The site on single-stranded DNA-binding protein posed a mixed chemical problem: a short helix presented nonpolar side chains among acidic ones, with loops and strands alongside. A binder had to cover the nonpolar surface while accommodating nearby charges and backbone polar groups.

Target sequence: MNSSNQQQAENHHSPITTTLSGVITKSPSRIKGNTGRPMVKATILAESDKRSSYPLTVVGFDIMALELMAHLRGERLTVTGRMEWNGGYSIVADQIVSV

Starting nanobody (VHH): DVQLVESGGGLVQAGGSLRLSCAASGFTFRRYNMYWGRQAPGKGREWVSGISFRDDFIYYADSVKGRFTISRDNAKNTLYLQMNNLKPEDTALYYCARGPLGSSRNWYWGQGTQVTVSS

Predicted structure:
């Protein structure tokens, strides 16, 4: 099991981590970040037991960028990561599983 | 059956170089992202590098940037890791991994090849 690359040393912030699933509605595409890190985004229609499905931007950095880029529109993903709101919902992925 | 077989490890002095290979079989190599991970004694596994199948989209851990180079040869179904300017901290068992794709949801790992860097 290879989850150690996402360690947060000396970090006392505990961001809220959420697991969501949905079908990709906009294909993954590379975006140019300020840092030069590999960065990819896609859109899923996020599913919920508690509310209507909603569009969610999935953002992947580094290894998650490579994993996200391997998927196509129409595939269903389960994504674990940190939720952000900036005029729309987004999740910064810590883990991506295709189901 | 998916198989990943690493080779090229060994004992090397600090500052030296090694080139790791990962021979892949049992799947269509050119269609998968491929990765190197490592595990030092008493520590968890960590990602070292990854290479996308389509775009030369490459990831390196900060600790290895500028020293390690990942590459692949799709004709030979082989993944490589060129390791230069090796440090004692690079001592680890190095694993090749194949990422998931579509309905093939599993990660696959090789047995690993030992790299030991002495001062």
């Amino acid at each position: 099991m290879n989850s150690s690359n996402q360690q947060q040393a000396e970090n006392h912030h505990s961001p809220i981590t959420t697991t969501l699933s949905g079908v990709i509605t906009k294909s993954p595409s590379r975006i140019k970040g300020n840092t030069g890190r590999p960065m990819v985004k896609a859109t899923i229609l996020a599913e919920s037991d508690k509310r209507s499905s909603y569009p969610l931007t999935v953002v992947g950095f580094d290894i998650m960028a490579l994993e996200l880029m391997a998927h196509l529109r129409g595939e269903r993903l389960t994504v674990t990561g940190r939720m952000e709101w900036n005029g729309g919902y987004s999740i910064v992925a810590d883990q991506i599983v295709s189901v | 059956d998916v198989q990943l077989v690493e080779s090229g490890g060994g004992l090397v002095q600090a500052g030296g170089s090694l080139r790791l290979s990962c021979a892949a079989s049992g799947f269509t190599f050119r269609r998968y992202n491929m990765y190197w991970g490592r595990q030092a004694p008493g520590k968890g596994r960590e990602w070292v590098s990854g290479i996308s199948f389509r775009d030369d989209f490459i990831y390196y851990a900060d600790s290895v940037k500028g020293r390690f180079t990942i590459s692949r040869d799709n004709a030979k179904n082989t993944l490589y890791l060129q390791m230069n300017n090796l440090k004692p901290e690079d001592t680890a068992l190095y694993y090749c991994a194949r990422g998931p794709l579509g309905s093939s949801r599993n990660w696959y790992w090789g047995q690993g090849t030992q790299v030991t860097v002495s001062s």

All structures and binding outcomes were computed predictions, not measurements. Residues are numbered sequentially along each chain, not by an antibody scheme.

## Round 1

With Tyr35→Phe and Tyr59→Asn, the binder's engagement with the target likely faded sharply. Tyr35 in CDR1 had lain against the target's Ile63, Leu66 and Glu67, hydrogen-bonding to the last, while Tyr59 in CDR2 met target Asp62. The variant could not be placed reliably, and either the lost hydroxyl or the lost ring could have been responsible.

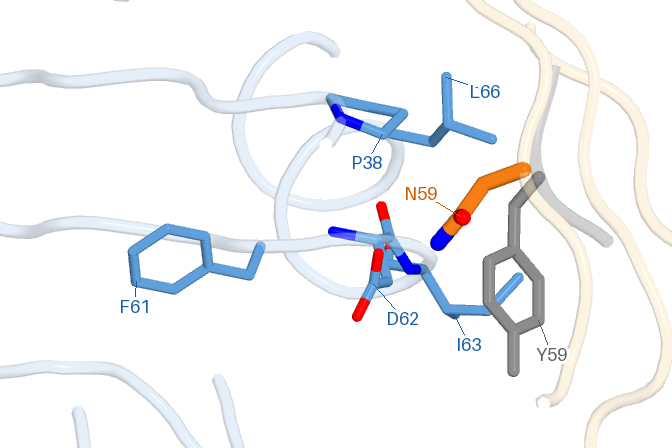
Tyr59→Asn near target Pro38, Asp62 and Ile63, with the old side chain gray, the new one orange and target residues blue. Only one of the repeated predictions is pictured each time, with dashes for its possible hydrogen bonds; the text follows the consensus of the predictions, so the two can differ.

## Round 2

Phe57→Asn in CDR2 was expected to lower affinity greatly. The ring had covered the target's Arg30, Pro38, Val40, Ala65 and Leu66. No dependable complex emerged, probably because a small polar amide suited this largely nonpolar patch poorly.

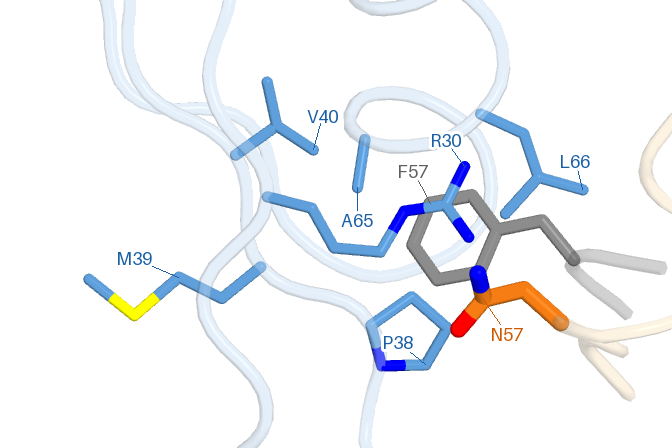
Phe57→Asn beside target Arg30, Pro38, Val40 and Leu66.

## Round 3

A binder carrying Tyr35→Arg and Leu101→Val was predicted to bind far more weakly than the starting design, still the best so far. Arginine replaced a ring resting on the target helix, while valine shortened a CDR3 residue that only grazed target Ala70. The new geometry was too uncertain to show whether arginine could reach target Glu67.

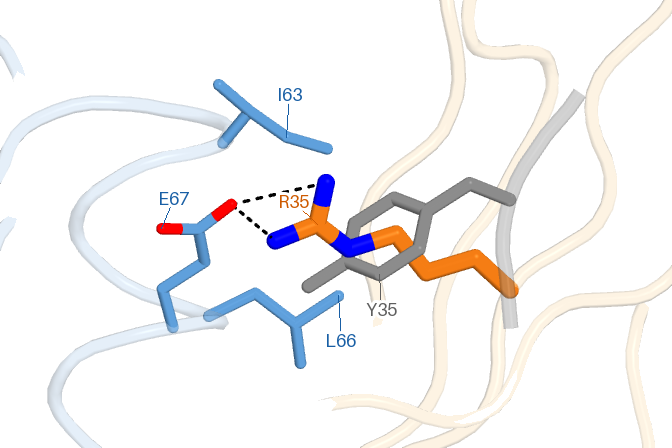
Tyr35→Arg beside target Ile63, Leu66 and Glu67.

## Round 4

For Asn33→Asp with Tyr35→Phe, predicted affinity was far lower. Asn33 in CDR1 had hydrogen-bonded to the backbone of target Leu66. Both mutations removed hydrogen-bond donors facing the helix, which may explain why no clear binding mode remained.

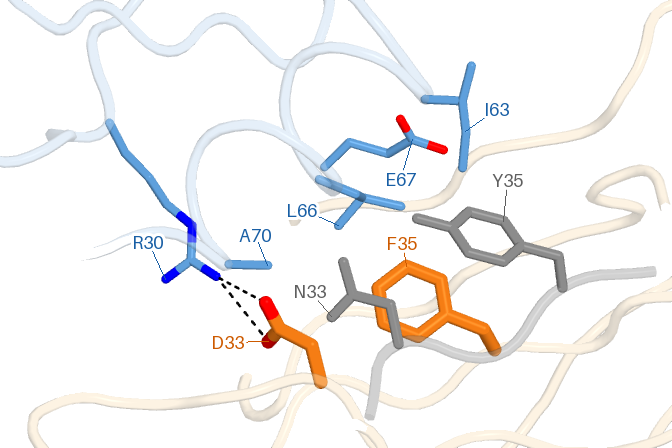
Tyr35→Phe and Asn33→Asp near target Ile63, Leu66 and Glu67.

## Round 5

Arg105→Thr undermined the modelled interaction. This CDR3 arginine had leaned on target Val99. The shorter threonine perhaps lacked the reach, although the variant's placement was unreliable.

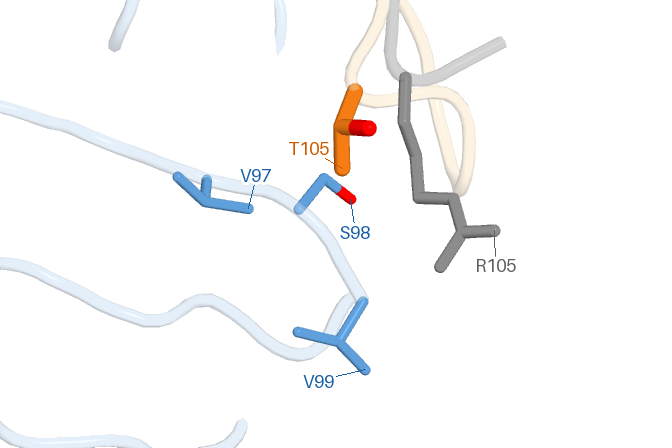
Arg105→Thr beside target Val97, Ser98 and Val99.

## Round 6

The Gly50→Tyr variant's engagement likely fell steeply. Gly50 in CDR2 had just brushed target Leu66. No credible arrangement was found with tyrosine, suggesting too little room for a ring.

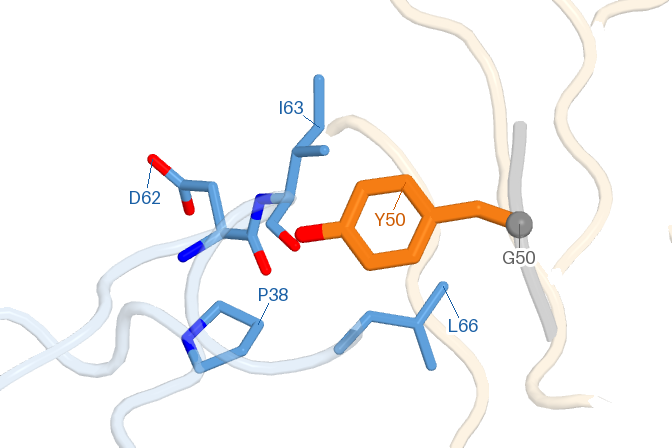
Gly50→Tyr near target Asp62, Ile63 and Leu66.

## Round 7

Asp55→Ile was expected to leave affinity about intact, and was not kept. The CDR2 aspartate had only skimmed target Met69, and isoleucine found no stable partner. Binder Arg54 lost its hydrogen bond to the Met69 backbone, apparently at little cost.

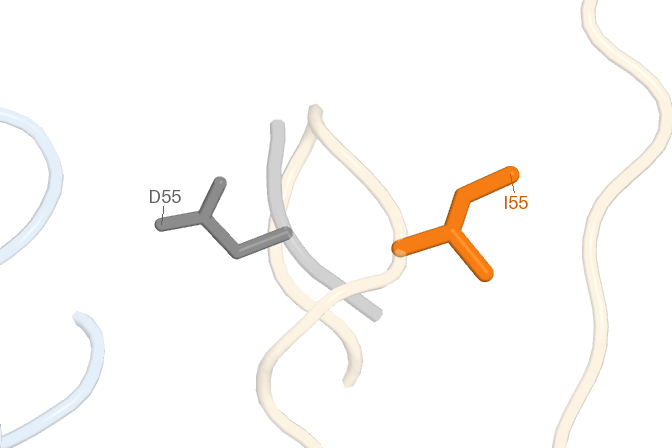
Asp55→Ile, with the old binder laid onto the new pose and no target residue near enough to draw.

## Round 8

With Tyr35→Phe, Asp55→Asn and Arg105→Glu, the binder was predicted to bind far more weakly. The mutations removed the hydroxyl bonded to target Glu67, neutralized a charge near target Met69 and reversed another beside target Val99. Without a trustworthy structure, their effects could not be separated.

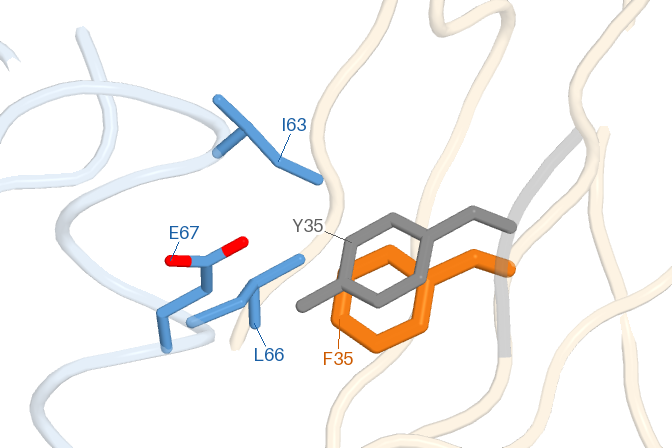
Tyr35→Phe beside target Ile63, Leu66 and Glu67.

## Round 9

For Asn33→Phe with Tyr59→Ala, computed affinity was far lower. Phenylalanine could not reproduce the hydrogen bond to target Leu66, and alanine lacked the ring that had met target Asp62. Either loss might explain the poorly defined complex.

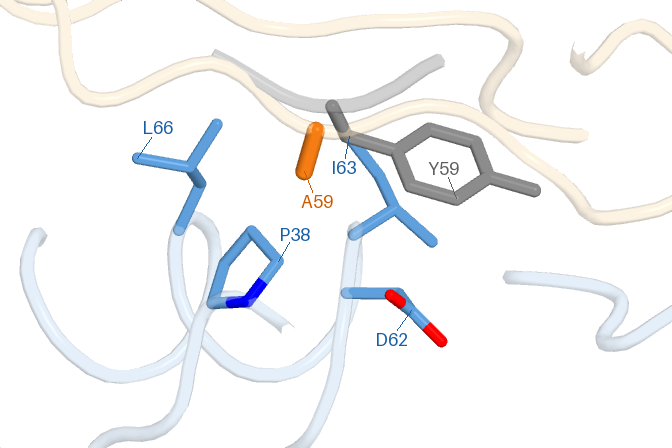
Tyr59→Ala near target Pro38, Asp62 and Ile63.

## Round 10

Phe57→Leu reinforced the modelled interaction, giving a new best design so far. Leucine retained the target's Arg30, Pro38, Ala65 and Leu66 as partners and exchanged Val40 for Met69. Given the asparagine result, the patch appeared to prefer a nonpolar group, with a branched chain fitting better than a flat ring.

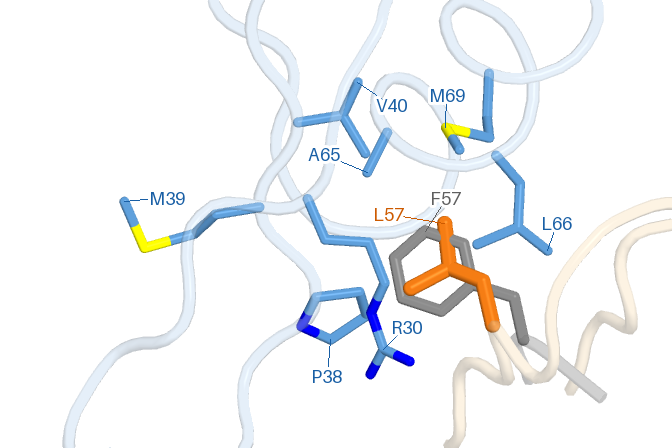
Phe57→Leu among target Arg30, Pro38, Val40, Leu66 and Met69.

## Round 11

With Asn33→Ser added to the Leu57 design, engagement likely faded. Serine, probably too short to keep the hydrogen bond to the target backbone, only grazed Leu66 and Ala70. Target Glu67 also lost its hydrogen bond with binder Tyr35 and its packing with binder Pro100.

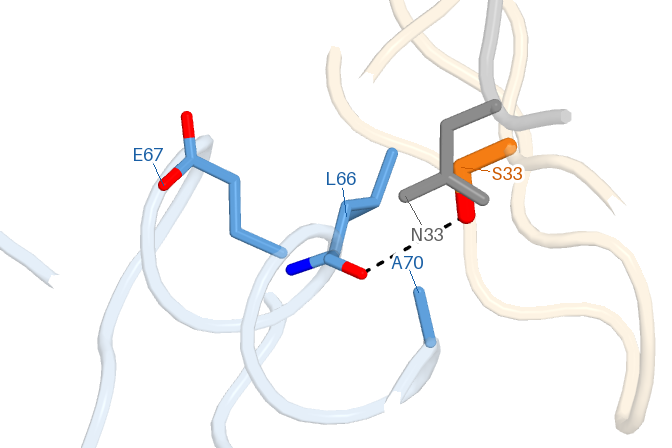
Asn33→Ser beside target Leu66, Glu67 and Ala70.

## Round 12

Tyr35→Ala, Asp56→Lys and Arg105→Gly together were expected to leave affinity roughly unchanged, and were not kept. Ala35 retained only slight contact with target Ile63, and Gly105 traded packing against target Ser98 for a glancing contact with Ile96. New hydrogen bonds may have compensated: the backbones of binder Asp55 and Lys56 engaged target Arg30, and binder Trp107 bonded to target Glu67.

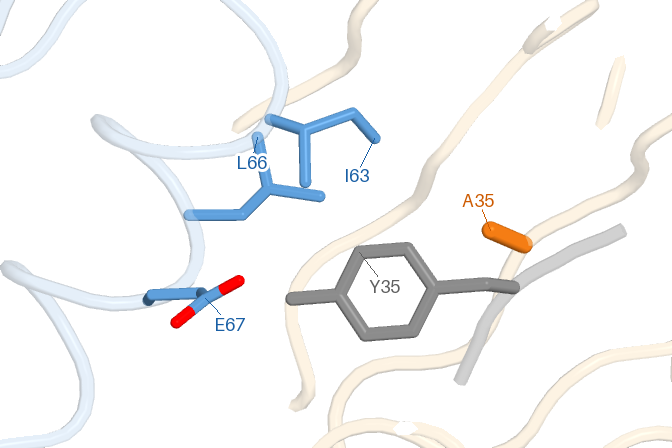
Tyr35→Ala beside target Ile63, Leu66 and Glu67.

## Round 13

The binder with Gly102→Tyr and Asn106→Lys was predicted to bind more strongly than the best design so far, and both CDR3 mutations were carried forward. Gly102 had scarcely reached target Ser98, whereas tyrosine rested against target Glu75. Binder Arg105 also regained target Val99. Position 106 made no persistent contact before or after, but neither mutation was tested alone.

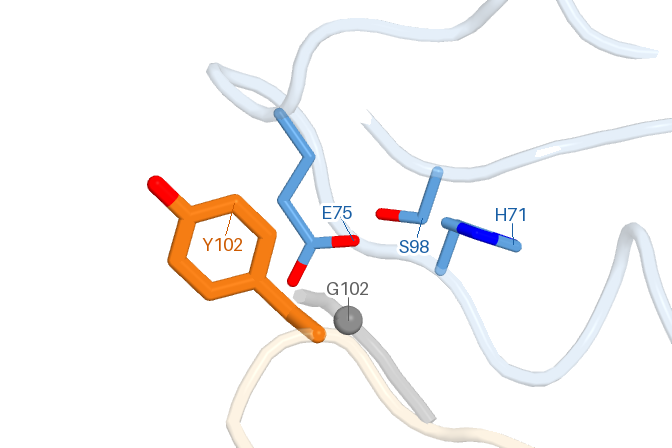
Gly102→Tyr near target His71, Glu75 and Ser98.

## Round 14

For Phe53→Ala, Asp55→Leu and Tyr59→Trp in CDR2, predicted affinity was far lower. Positions 53 and 55 lost their hold on target Ala70 and Met69, respectively. Trp59 gained a hydrogen bond to target Asp62 but left Leu66, and binder Tyr35 lost its bond to target Glu67. Reduced coverage of the helix plausibly outweighed the new bond.

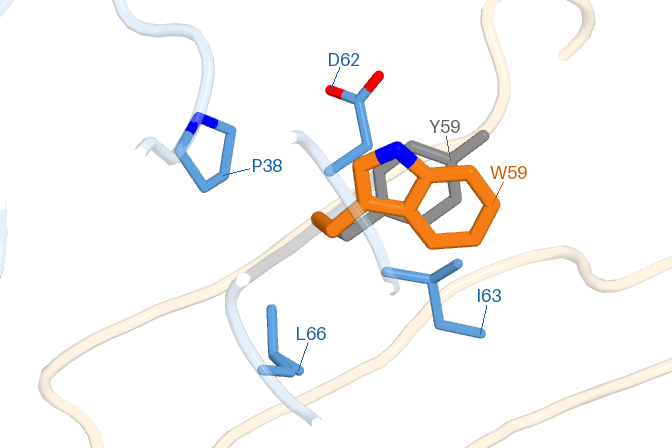
Tyr59→Trp beside target Pro38, Asp62, Ile63 and Leu66.

## Round 15

Arg105→Gly, now tried alone, undermined the computed interaction. Arginine had packed against target Val99 and hydrogen-bonded to its backbone; glycine did neither, suggesting that the long side chain mattered. Binder Tyr102 picked up target Leu72, but binder Tyr35 again lost its bond to target Glu67.

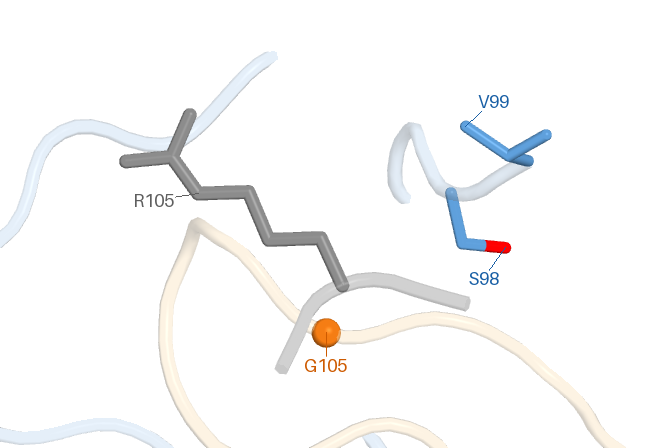
Arg105→Gly beside target Ser98 and Val99.

## Round 16

With Asp55→Gly, Ile58→Thr and Pro100→Asp, engagement likely intensified, and all three were carried forward. Their own contacts did not explain the gain: Gly55 gave up target Met69, while positions 58 and 100 still made only marginal contact around target Pro38 and Glu67, respectively.

The binder shifted, however. Its Tyr102 and Ser104 formed backbone-to-backbone hydrogen bonds with target Ser98 and Ile96, and Ser104 settled against target Met64. This pairing of CDR3 with a target strand probably outweighed the packing lost at target Glu75 and Val99.

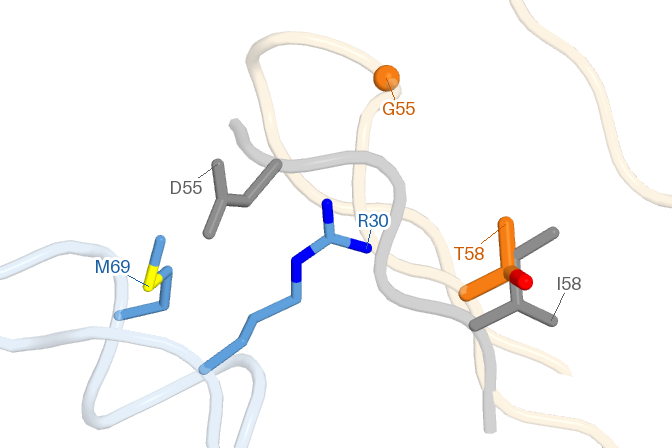
Ile58→Thr and Asp55→Gly with target Arg30 and Met69.

## Round 17

Ser104→Leu was expected to lower affinity greatly. Serine had nestled among the target's Met64, Glu67 and Ile96, bonding to the Ile96 backbone through both its own backbone and its hydroxyl. Leucine merely brushed target Ser98, which lost its backbone bond to binder Tyr102. A bulkier residue without a hydroxyl apparently disrupted the strand pairing.

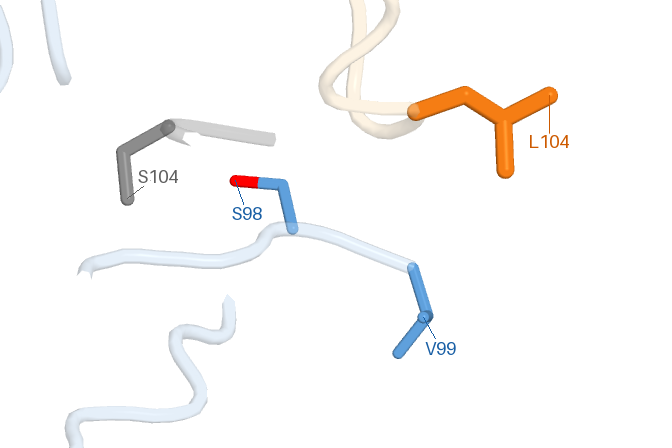
Ser104→Leu near target Ser98 and Val99, with the old binder laid onto the new pose.

## Round 18

With Asp56→Glu, Leu57→Trp and Arg105→Leu, the binder was predicted to bind far more weakly than the best design so far. Position 56 lost its backbone hydrogen bond to target Arg30, Trp57 exchanged target Met69 for Val40, and Leu105 still touched target Gln95 but no longer hydrogen-bonded to it. The binder moved, and its Phe53 left target Ala70. Tryptophan's bulk may have contributed, but was not isolated.

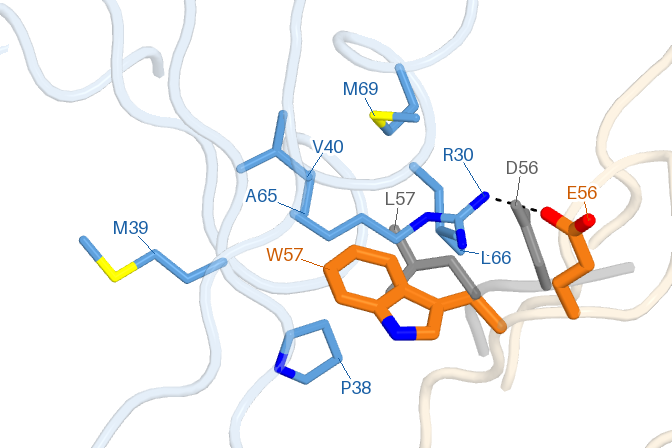
Leu57→Trp and Asp56→Glu near target Arg30, Pro38, Val40 and Met69.

## The final design

The round 16 design was the best overall, with far better predicted binding than the start. It carried Asp55→Gly, Phe57→Leu, Ile58→Thr, Pro100→Asp, Gly102→Tyr and Asn106→Lys, and its interface was modelled with confidence.

Final sequence: DVQLVESGGGLVQAGGSLRLSCAASGFTFRRYNMYWGRQAPGKGREWVSGISFRGDLTYYADSVKGRFTISRDNAKNTLYLQMNNLKPEDTALYYCARGDLYSSRKWYWGQGTQVTVSS

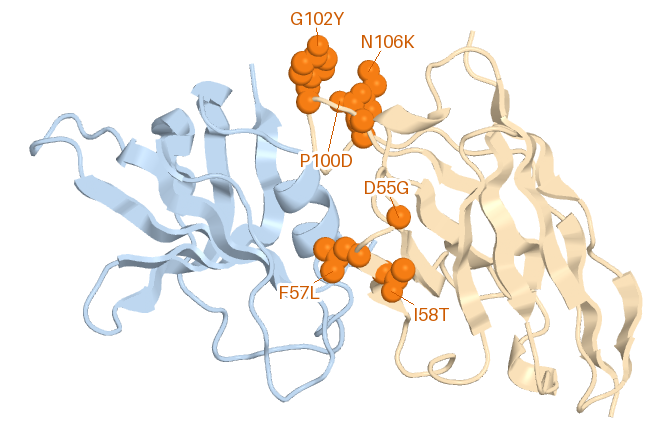
The final complex, with the target pale blue, the binder pale orange and side chains that differ from the start as orange spheres.

## What the predictions favored

The predictions favored a binder that covered the target helix with aromatic residues (Tyr35, framework Trp47, Phe53, Tyr59 and Trp107) and bonded to its backbone through the amide of Asn33. Binder position 57 did best with a medium-sized nonpolar side chain, leucine. Along the target strand, the preferred CDR3 paired through the backbones of Tyr102 and Ser104, with a small hydroxyl-bearing residue at 104 and a long hydrogen-bond donor, arginine, at 105.

Single mutations argued against a small polar residue at binder position 57, bulk at 50 or 104, and shorter side chains at 33 or 105. Position 55 was more forgiving. Evidence on Tyr35 came only from combinations: those with phenylalanine or arginine fared badly, whereas one with alanine held level as hydrogen bonds formed elsewhere.